# Mutating a nanobody against the copper chaperone PCu(A)C

Target, PCu(A)C from Melioribacter: MKRILLLTIFLPLLINAQQSKLKIESAWARPAASGHNSALYMTISNTGDSEDTLYAAKSAAAQIVEIHETYKAGDDMMGMREVDHVEIAPESSVSFKPGGHHIMLIGATIDLKAGDTIKVDLFFRKNGKLTVEATVKSF

Starting nanobody, numbered sequentially rather than by an antibody scheme: QVQLQESGGGLVQPGGSLRLSCAASGSSIRFDYMGWYRQPPGKQREWVATISLGGKTKYADSVKGRFAISRDNAKNTVYLQMNDLKPEDTAVYYCNADFGDVESWGQGTQVTVSS

Every structure and every effect on binding described here comes from computation, not from experiment.

## Trial 1: G100P

With G100P, predicted binding deteriorates versus the baseline, the best design so far and here the starting sequence. Gly100, in the binder's CDR3, hydrogen-bonds through its backbone to target Arg30 and Tyr41. The proline variant has no reliably modelled pose. Proline lacks an amide hydrogen and restricts the backbone, either of which could upset this loop. Gly100 stays.

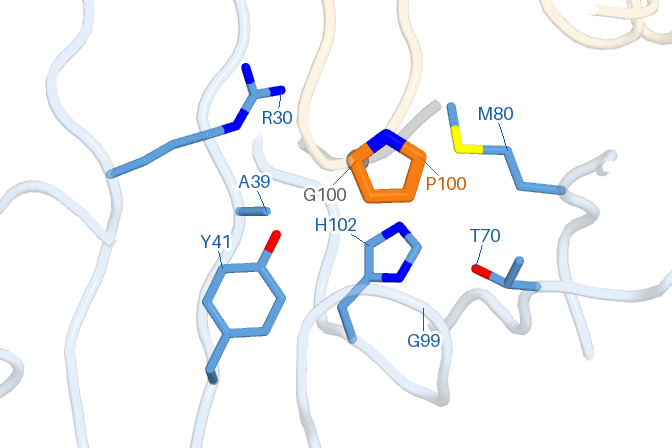
G100P near target Arg30, Tyr41 and Thr70, with the old side chain in gray, the new one in orange and target residues in blue. Dashes in these pictures mark polar contacts in a single prediction; the text counts only contacts that most of the models share.

## Trial 2: R30I

R30I is evaluated for its predicted effect on binding, and the call is strongly favorable. The binder's Arg30, in CDR1, rests against target Ala73 and makes a backbone-to-backbone hydrogen bond with Met78. Isoleucine keeps that bond and packs against target Tyr71, Met77 and Met78 instead. Binder Asp32 also gains packing on target Tyr71, and framework Trp47 gains a backbone hydrogen bond to target Gln63.

A compact hydrocarbon probably suits this aromatic, methionine-rich patch better than a long, charged side chain. R30I enters the baseline.

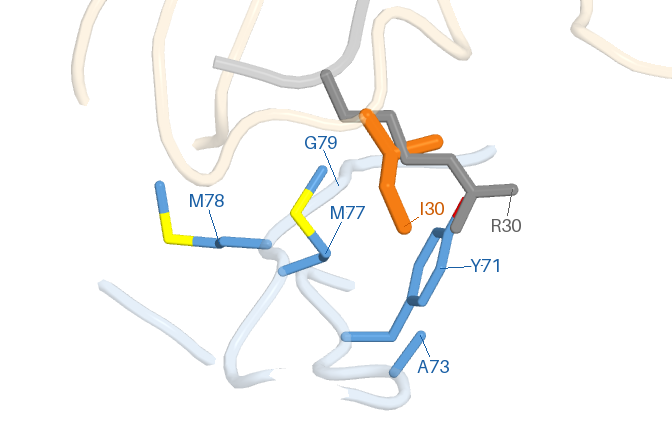
R30I beside target Tyr71, Ala73, Met77 and Met78.

## Trial 3: D32S

The D32S variant is assessed next, and its predicted binding is much weaker than the baseline's. Asp32, in the binder's CDR1, hydrogen-bonds to target Tyr71 and packs against Tyr71 and Met80. With serine, the complex cannot be placed with confidence. The shorter side chain may fail to reach the tyrosine, leaving this version of the loop poorly anchored. The mutation is dropped.

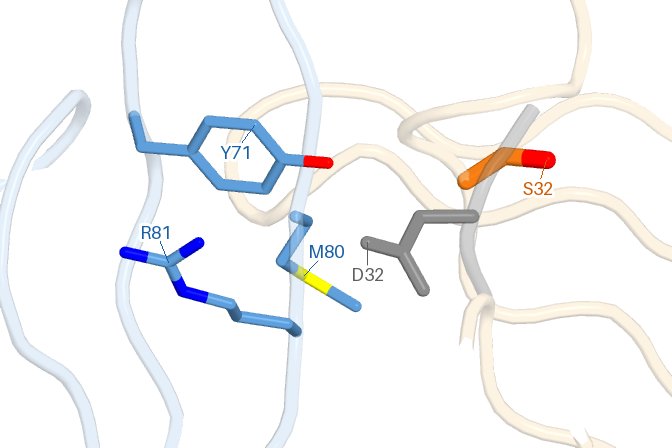
D32S, with the variant laid onto the earlier design's pose, near target Tyr71, Met80 and Arg81.

## Trial 4: D32S/S52A/D98M

Flag on D32S/S52A/D98M: predicted affinity gain. Binder Ser32 gives up the aspartate's contacts with target Tyr71 and only grazes Met80. Position 52, in CDR2, has no persistent target contact as serine or alanine. In CDR3, Met98 loses the aspartate's hydrogen bond to target Asn37 but still packs against Met80 and Met104, plausibly better neighbors for a nonpolar side chain.

CDR1 also shifts its grip. Binder Phe31 now packs on target Ala73 and Met77 and forms a backbone-to-backbone hydrogen bond with Met80. Meanwhile, binder Ser28 loses its backbone bond to target Met78, and Ile30 loses its packing on target Tyr71 and Met77.

D32S is costly alone, so its effect appears to depend on context, and no single mutation can take the credit. All three carry forward.

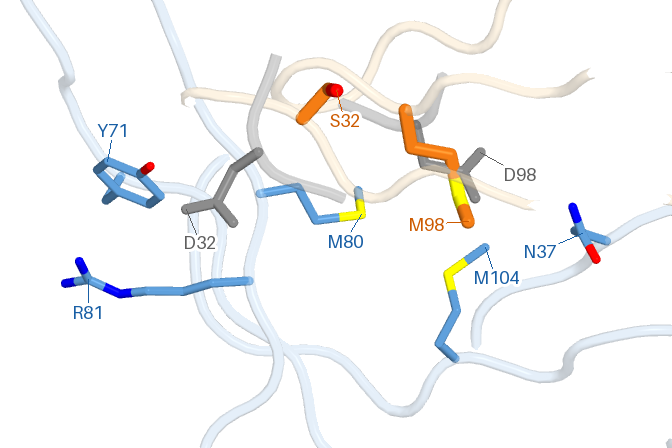
D98M and D32S with target Asn37, Tyr71, Met80 and Met104.

## Trial 5: F99Y

With F99Y, predicted binding improves over the baseline. Phe99, in the binder's CDR3, only brushes target Met78. Tyrosine brushes Gly79 and Met80 as well, while framework Arg45 loses a backbone hydrogen bond to target Gly35. The added hydroxyl has no evident partner, and these light contacts do not explain the gain. Tyr99 is kept.

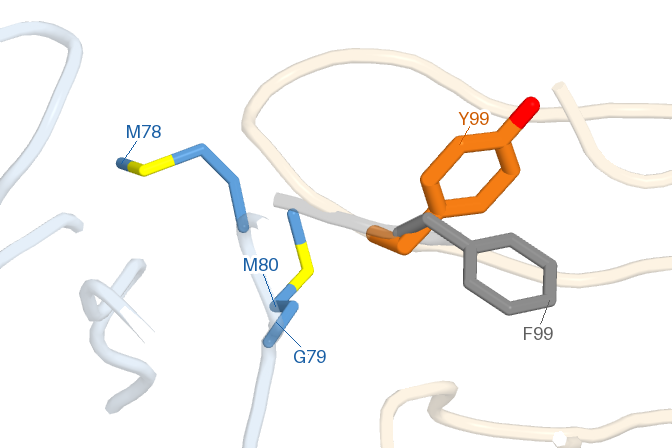
F99Y next to target Met78, Gly79 and Met80.

## Trial 6: K58H

The computed verdict on K58H is strongly unfavorable. Lys58, in the binder's CDR2, packs against target Ile64 and Glu66 and forms salt bridges with Glu66 and Glu82. Histidine retains the Ile64 packing and hydrogen-bonds to Glu66, but makes no salt bridge. Binder Tyr33 gains contacts with target His68, Met80 and Arg81, while framework Arg45 and Trp47 lose contacts with target Gly35 and Gln63, respectively.

Shorter and mostly neutral, histidine is probably a poor match for the paired glutamates. Lys58 stays.

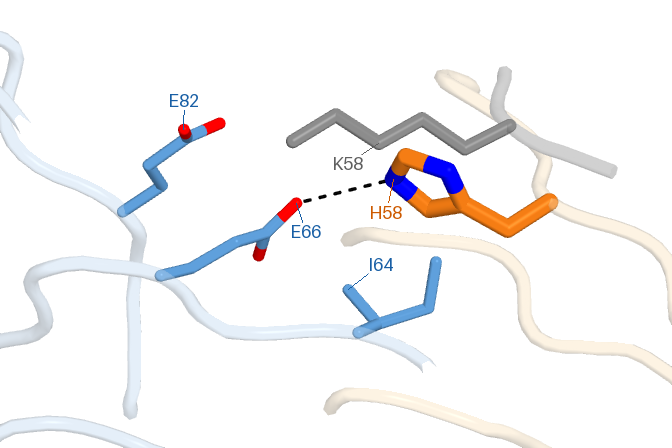
K58H facing target Ile64, Glu66 and Glu82.

## Trial 7: S32D/K58R/V102G

For the S32D/K58R/V102G variant, modelled binding is far weaker than the baseline's. Binder Arg58 preserves the lysine's packing and salt bridges, and CDR3 position 102 has no lasting target contact before or after. Binder Asp32 regains its hydrogen bond to target Tyr71, packs on Tyr71, Gly79 and Met80, and bonds to the Met80 backbone. Binder Tyr33 adds a hydrogen bond to target His68.

However, binder Phe31 loses its packing on target Ala73 and its backbone bond to Met80, and binder Asp101 loses a hydrogen bond to target Thr70. Asp32 may compete with Phe31 for this stretch of the target, though the three mutations cannot be separated. None is kept.

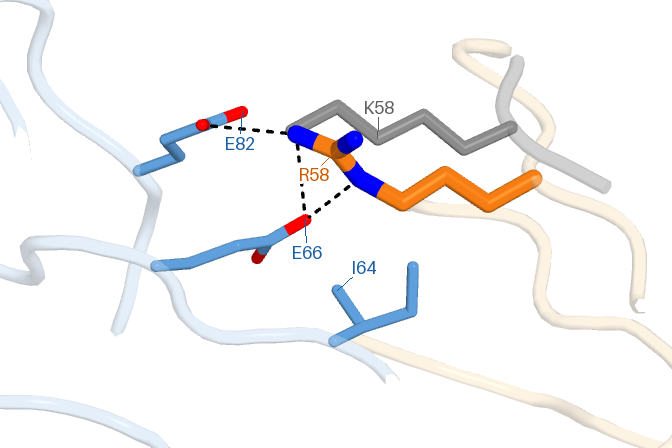
K58R facing target Ile64, Glu66 and Glu82.

## Trial 8: K58Y

Flag on K58Y: predicted affinity loss. Like histidine, binder Tyr58 packs on target Ile64 and hydrogen-bonds to Glu66 without replacing the salt bridges. Binder Tyr33 gains contacts with target His68, Met80 and Ile106, but framework Gln44, Arg45 and Trp47 lose contacts with target Ser34, Gly35 and Gln63, respectively. The result again suggests that this acidic site prefers a positive charge. The baseline is unchanged.

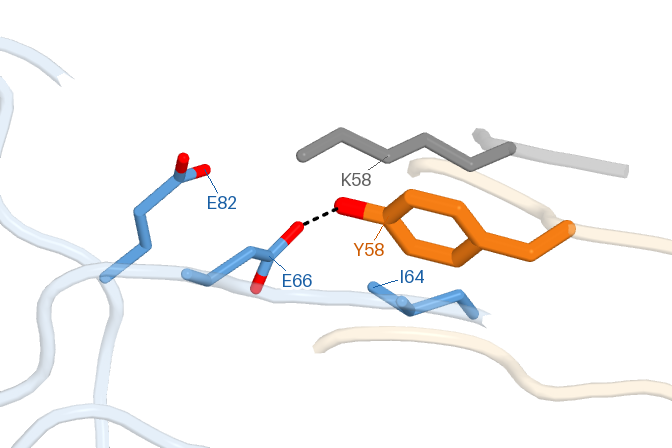
K58Y facing target Ile64, Glu66 and Glu82.

## Trial 9: F31L

With F31L, computed binding falls below the baseline. Phe31, in the binder's CDR1, packs on target Ala73 and Met77 and bonds to the Met80 backbone, whereas leucine holds no consistent target contact. Being hydrophobic seems insufficient here, and the ring's reach or flat shape may matter. Phe31 stays.

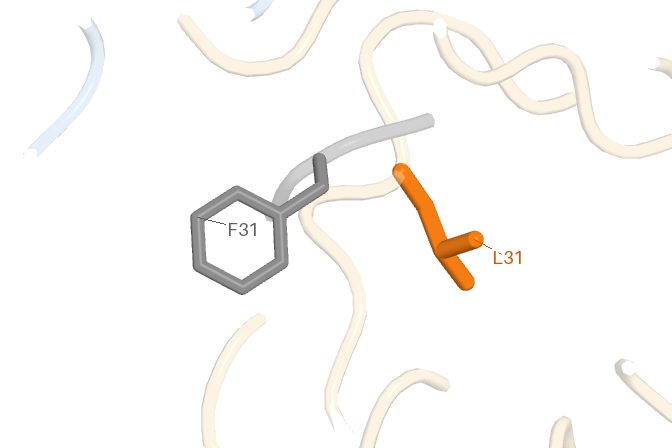
F31L, with the old binder laid onto the new pose and no target residue close enough to be drawn.

## Trial 10: S27D/I30V/E103T

S27D/I30V/E103T is evaluated, and the predicted effect on binding is strongly unfavorable. In the binder's CDR1, Asp27 loses the serine's faint contact with target Met77, and Val30 packs on Met77 where isoleucine only skimmed target Tyr71. In CDR3, Thr103 loses the glutamate's hydrogen bond to target Asn37, probably because it is too short. Binder Asp101 also lets go of target Thr70.

The lost CDR3 hydrogen bonds are a plausible cause, but no mutation is tested in isolation. The set is discarded.

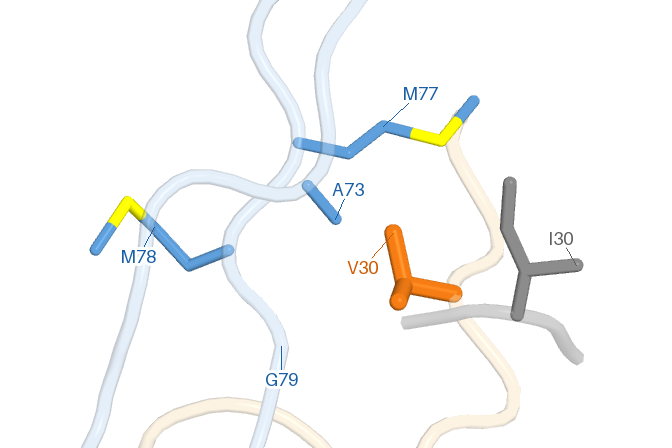
I30V, with the old binder laid onto the new pose, near target Ala73, Met77 and Met78.

## Trial 11: Y33R

The Y33R variant is predicted to bind much more weakly than the baseline. Tyr33, in the binder's CDR1, hydrogen-bonds to target Glu66 and packs against His68. Arginine forms a salt bridge with Glu66 and packs on target Ile106, but leaves His68. Binder Leu53 gains packing on target Arg81, while Lys58 stops packing on target Glu66.

The new salt bridge apparently cannot make up for the ring, and a second cation may crowd Lys58. Tyr33 stays.

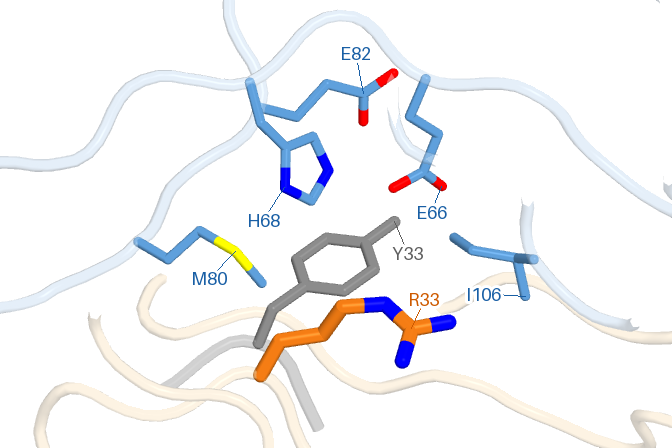
Y33R among target Glu66, His68 and Ile106.

## Trial 12: Y33K/M98I/G100T

Flag on Y33K/M98I/G100T: large predicted affinity loss. Binder Lys33 forms a salt bridge with target Glu66 and packs on His68 and Met80. Binder Ile98 keeps contact with target Met80 and Met104 but, unlike methionine, does not reach Ile106. Binder Thr100 packs on target Met78, replacing glycine's light contacts with Thr70, Met78, Gly79 and Met80.

Binder Tyr99 gains packing and a hydrogen bond at target Met78, but the hydrogen bonds from binder Phe31 to target Met80 and from binder Asp101 to target Thr70 disappear. Losing the ring at 33 may contribute, as may branched side chains in CDR3. None of these mutations carries forward.

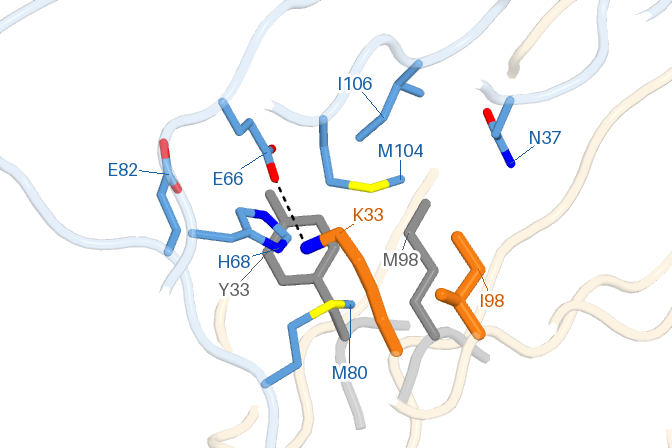
Y33K and M98I with target Glu66, His68, Met80, Met104 and Ile106.

## Trial 13: N96H

With N96H, predicted binding deteriorates sharply versus the baseline. Asn96, at the base of the binder's CDR3, lies in only slight contact with target Asn37, and the histidine variant yields no dependable pose. So light a contact does not account for the loss, although a bulkier ring might disturb the loop. Asn96 stays.

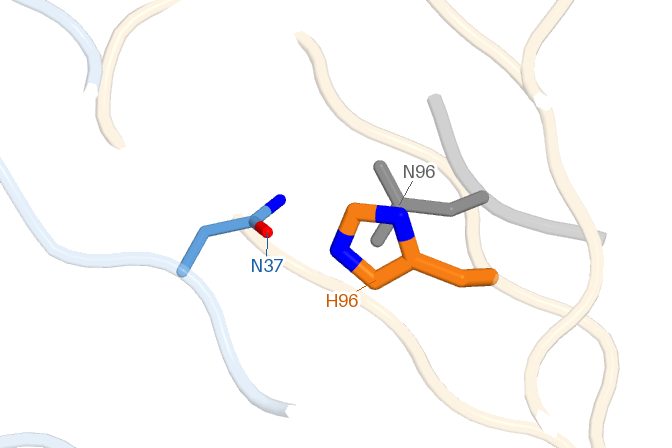
N96H near target Asn37.

## Trial 14: F31G

The computed call on F31G is unfavorable. Binder Gly31 keeps the backbone hydrogen bond to target Met80 but has no side chain to pack on Ala73 and Met77. Binder Asp101 also loses its bond to target Thr70. Taken with F31L, this suggests that the ring contributes something beyond the backbone pairing. Phe31 is retained.

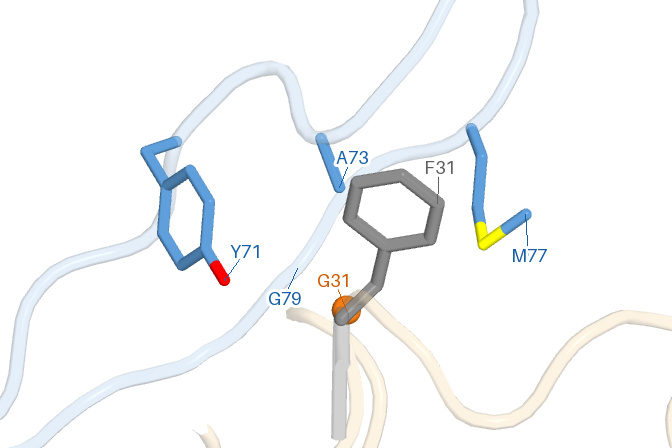
F31G near target Tyr71, Ala73 and Met77.

## Trial 15: Y33S

For the Y33S variant, expected binding is far weaker than the baseline's. No trustworthy pose emerges, so its contacts cannot be read. Serine keeps a hydroxyl but is probably too short to reach target Glu66 or cover His68 as binder Tyr33 does. The mutation is dropped.

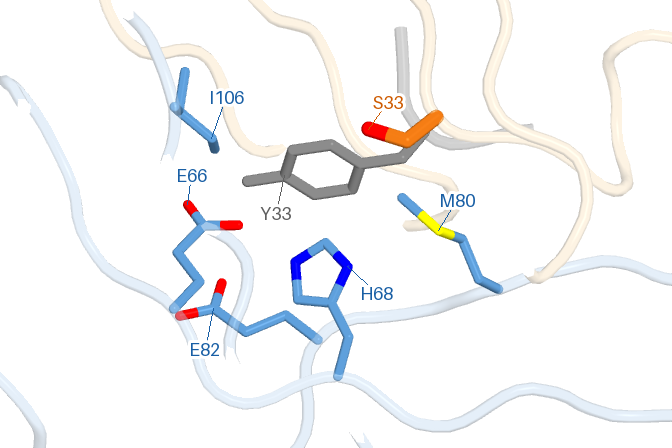
Y33S near target Glu66, His68 and Met80.

## Trial 16: Y33D

Flag on Y33D: large predicted affinity loss. Here too, the binder's placement is uncertain. Aspartate removes the ring that lies against target His68 and would bring negative charge near Glu66 and Glu82, where repulsion is likely. Tyr33 stays.

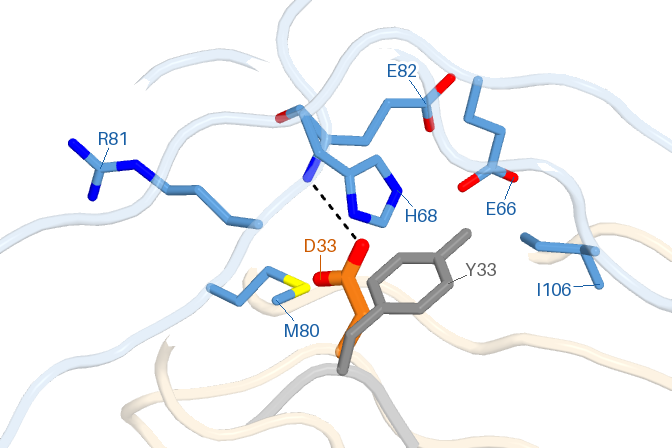
Y33D near target Glu66, His68 and Glu82.

## The best design

The best design is the baseline set in trial 5, carrying R30I/D32S/S52A/D98M/F99Y. Its interface is modelled with confidence, and its predicted binding is far better than that of the starting nanobody.

Final sequence: QVQLQESGGGLVQPGGSLRLSCAASGSSIIFSYMGWYRQPPGKQREWVATIALGGKTKYADSVKGRFAISRDNAKNTVYLQMNDLKPEDTAVYYCNAMYGDVESWGQGTQVTVSS

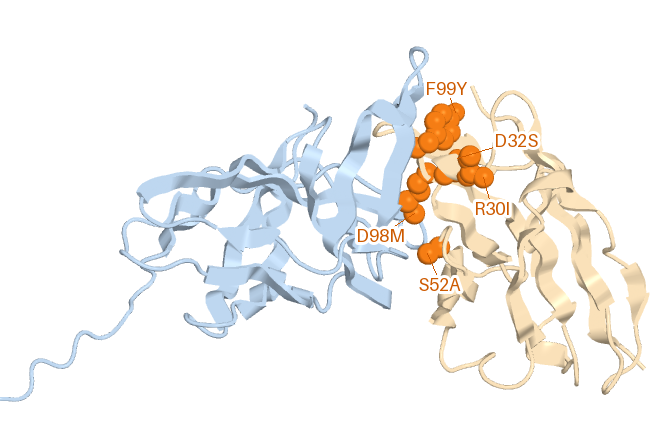
The whole final complex, with the target in pale blue, the binder in pale orange and the side chains that differ from the start as orange spheres.

## What the predictions favor against this target

The predictions favor nonpolar side chains against the target's methionine-rich surface. In the binder, that means isoleucine over arginine at 30 and phenylalanine at 31, which covers target Ala73 and Met77 and pairs with the Met80 backbone. Binder Met98 lies against target Met80, Met104 and Ile106, although its benefit is seen only together with Ser32 and Ala52. Tyrosine is preferred to phenylalanine at 99, for unclear reasons.

Around target Glu66, they favor binder Tyr33, which hydrogen-bonds to it while packing on His68, and binder Lys58, which bridges it and Glu82.

In CDR3, Asp101 hydrogen-bonds to target Arg30, Thr70 and Gly99, and Glu103 to target Asn37. Every variant reported to lose the Thr70 bond fares worse, so these polar contacts look worth preserving. Framework Tyr37, Gln44, Arg45, Trp47 and Trp105 complete the interface along target Ser34 to Asn37, Gln63, Ile64 and Ile106, and are untested by mutation.

In the binder, the predictions argue against small or charged residues at 33, neutral rings at 58, leucine or glycine at 31, histidine at 96 and proline at 100. Position 32 is best judged together with the rest of the design, since the same serine appears in both a large predicted loss and a predicted gain.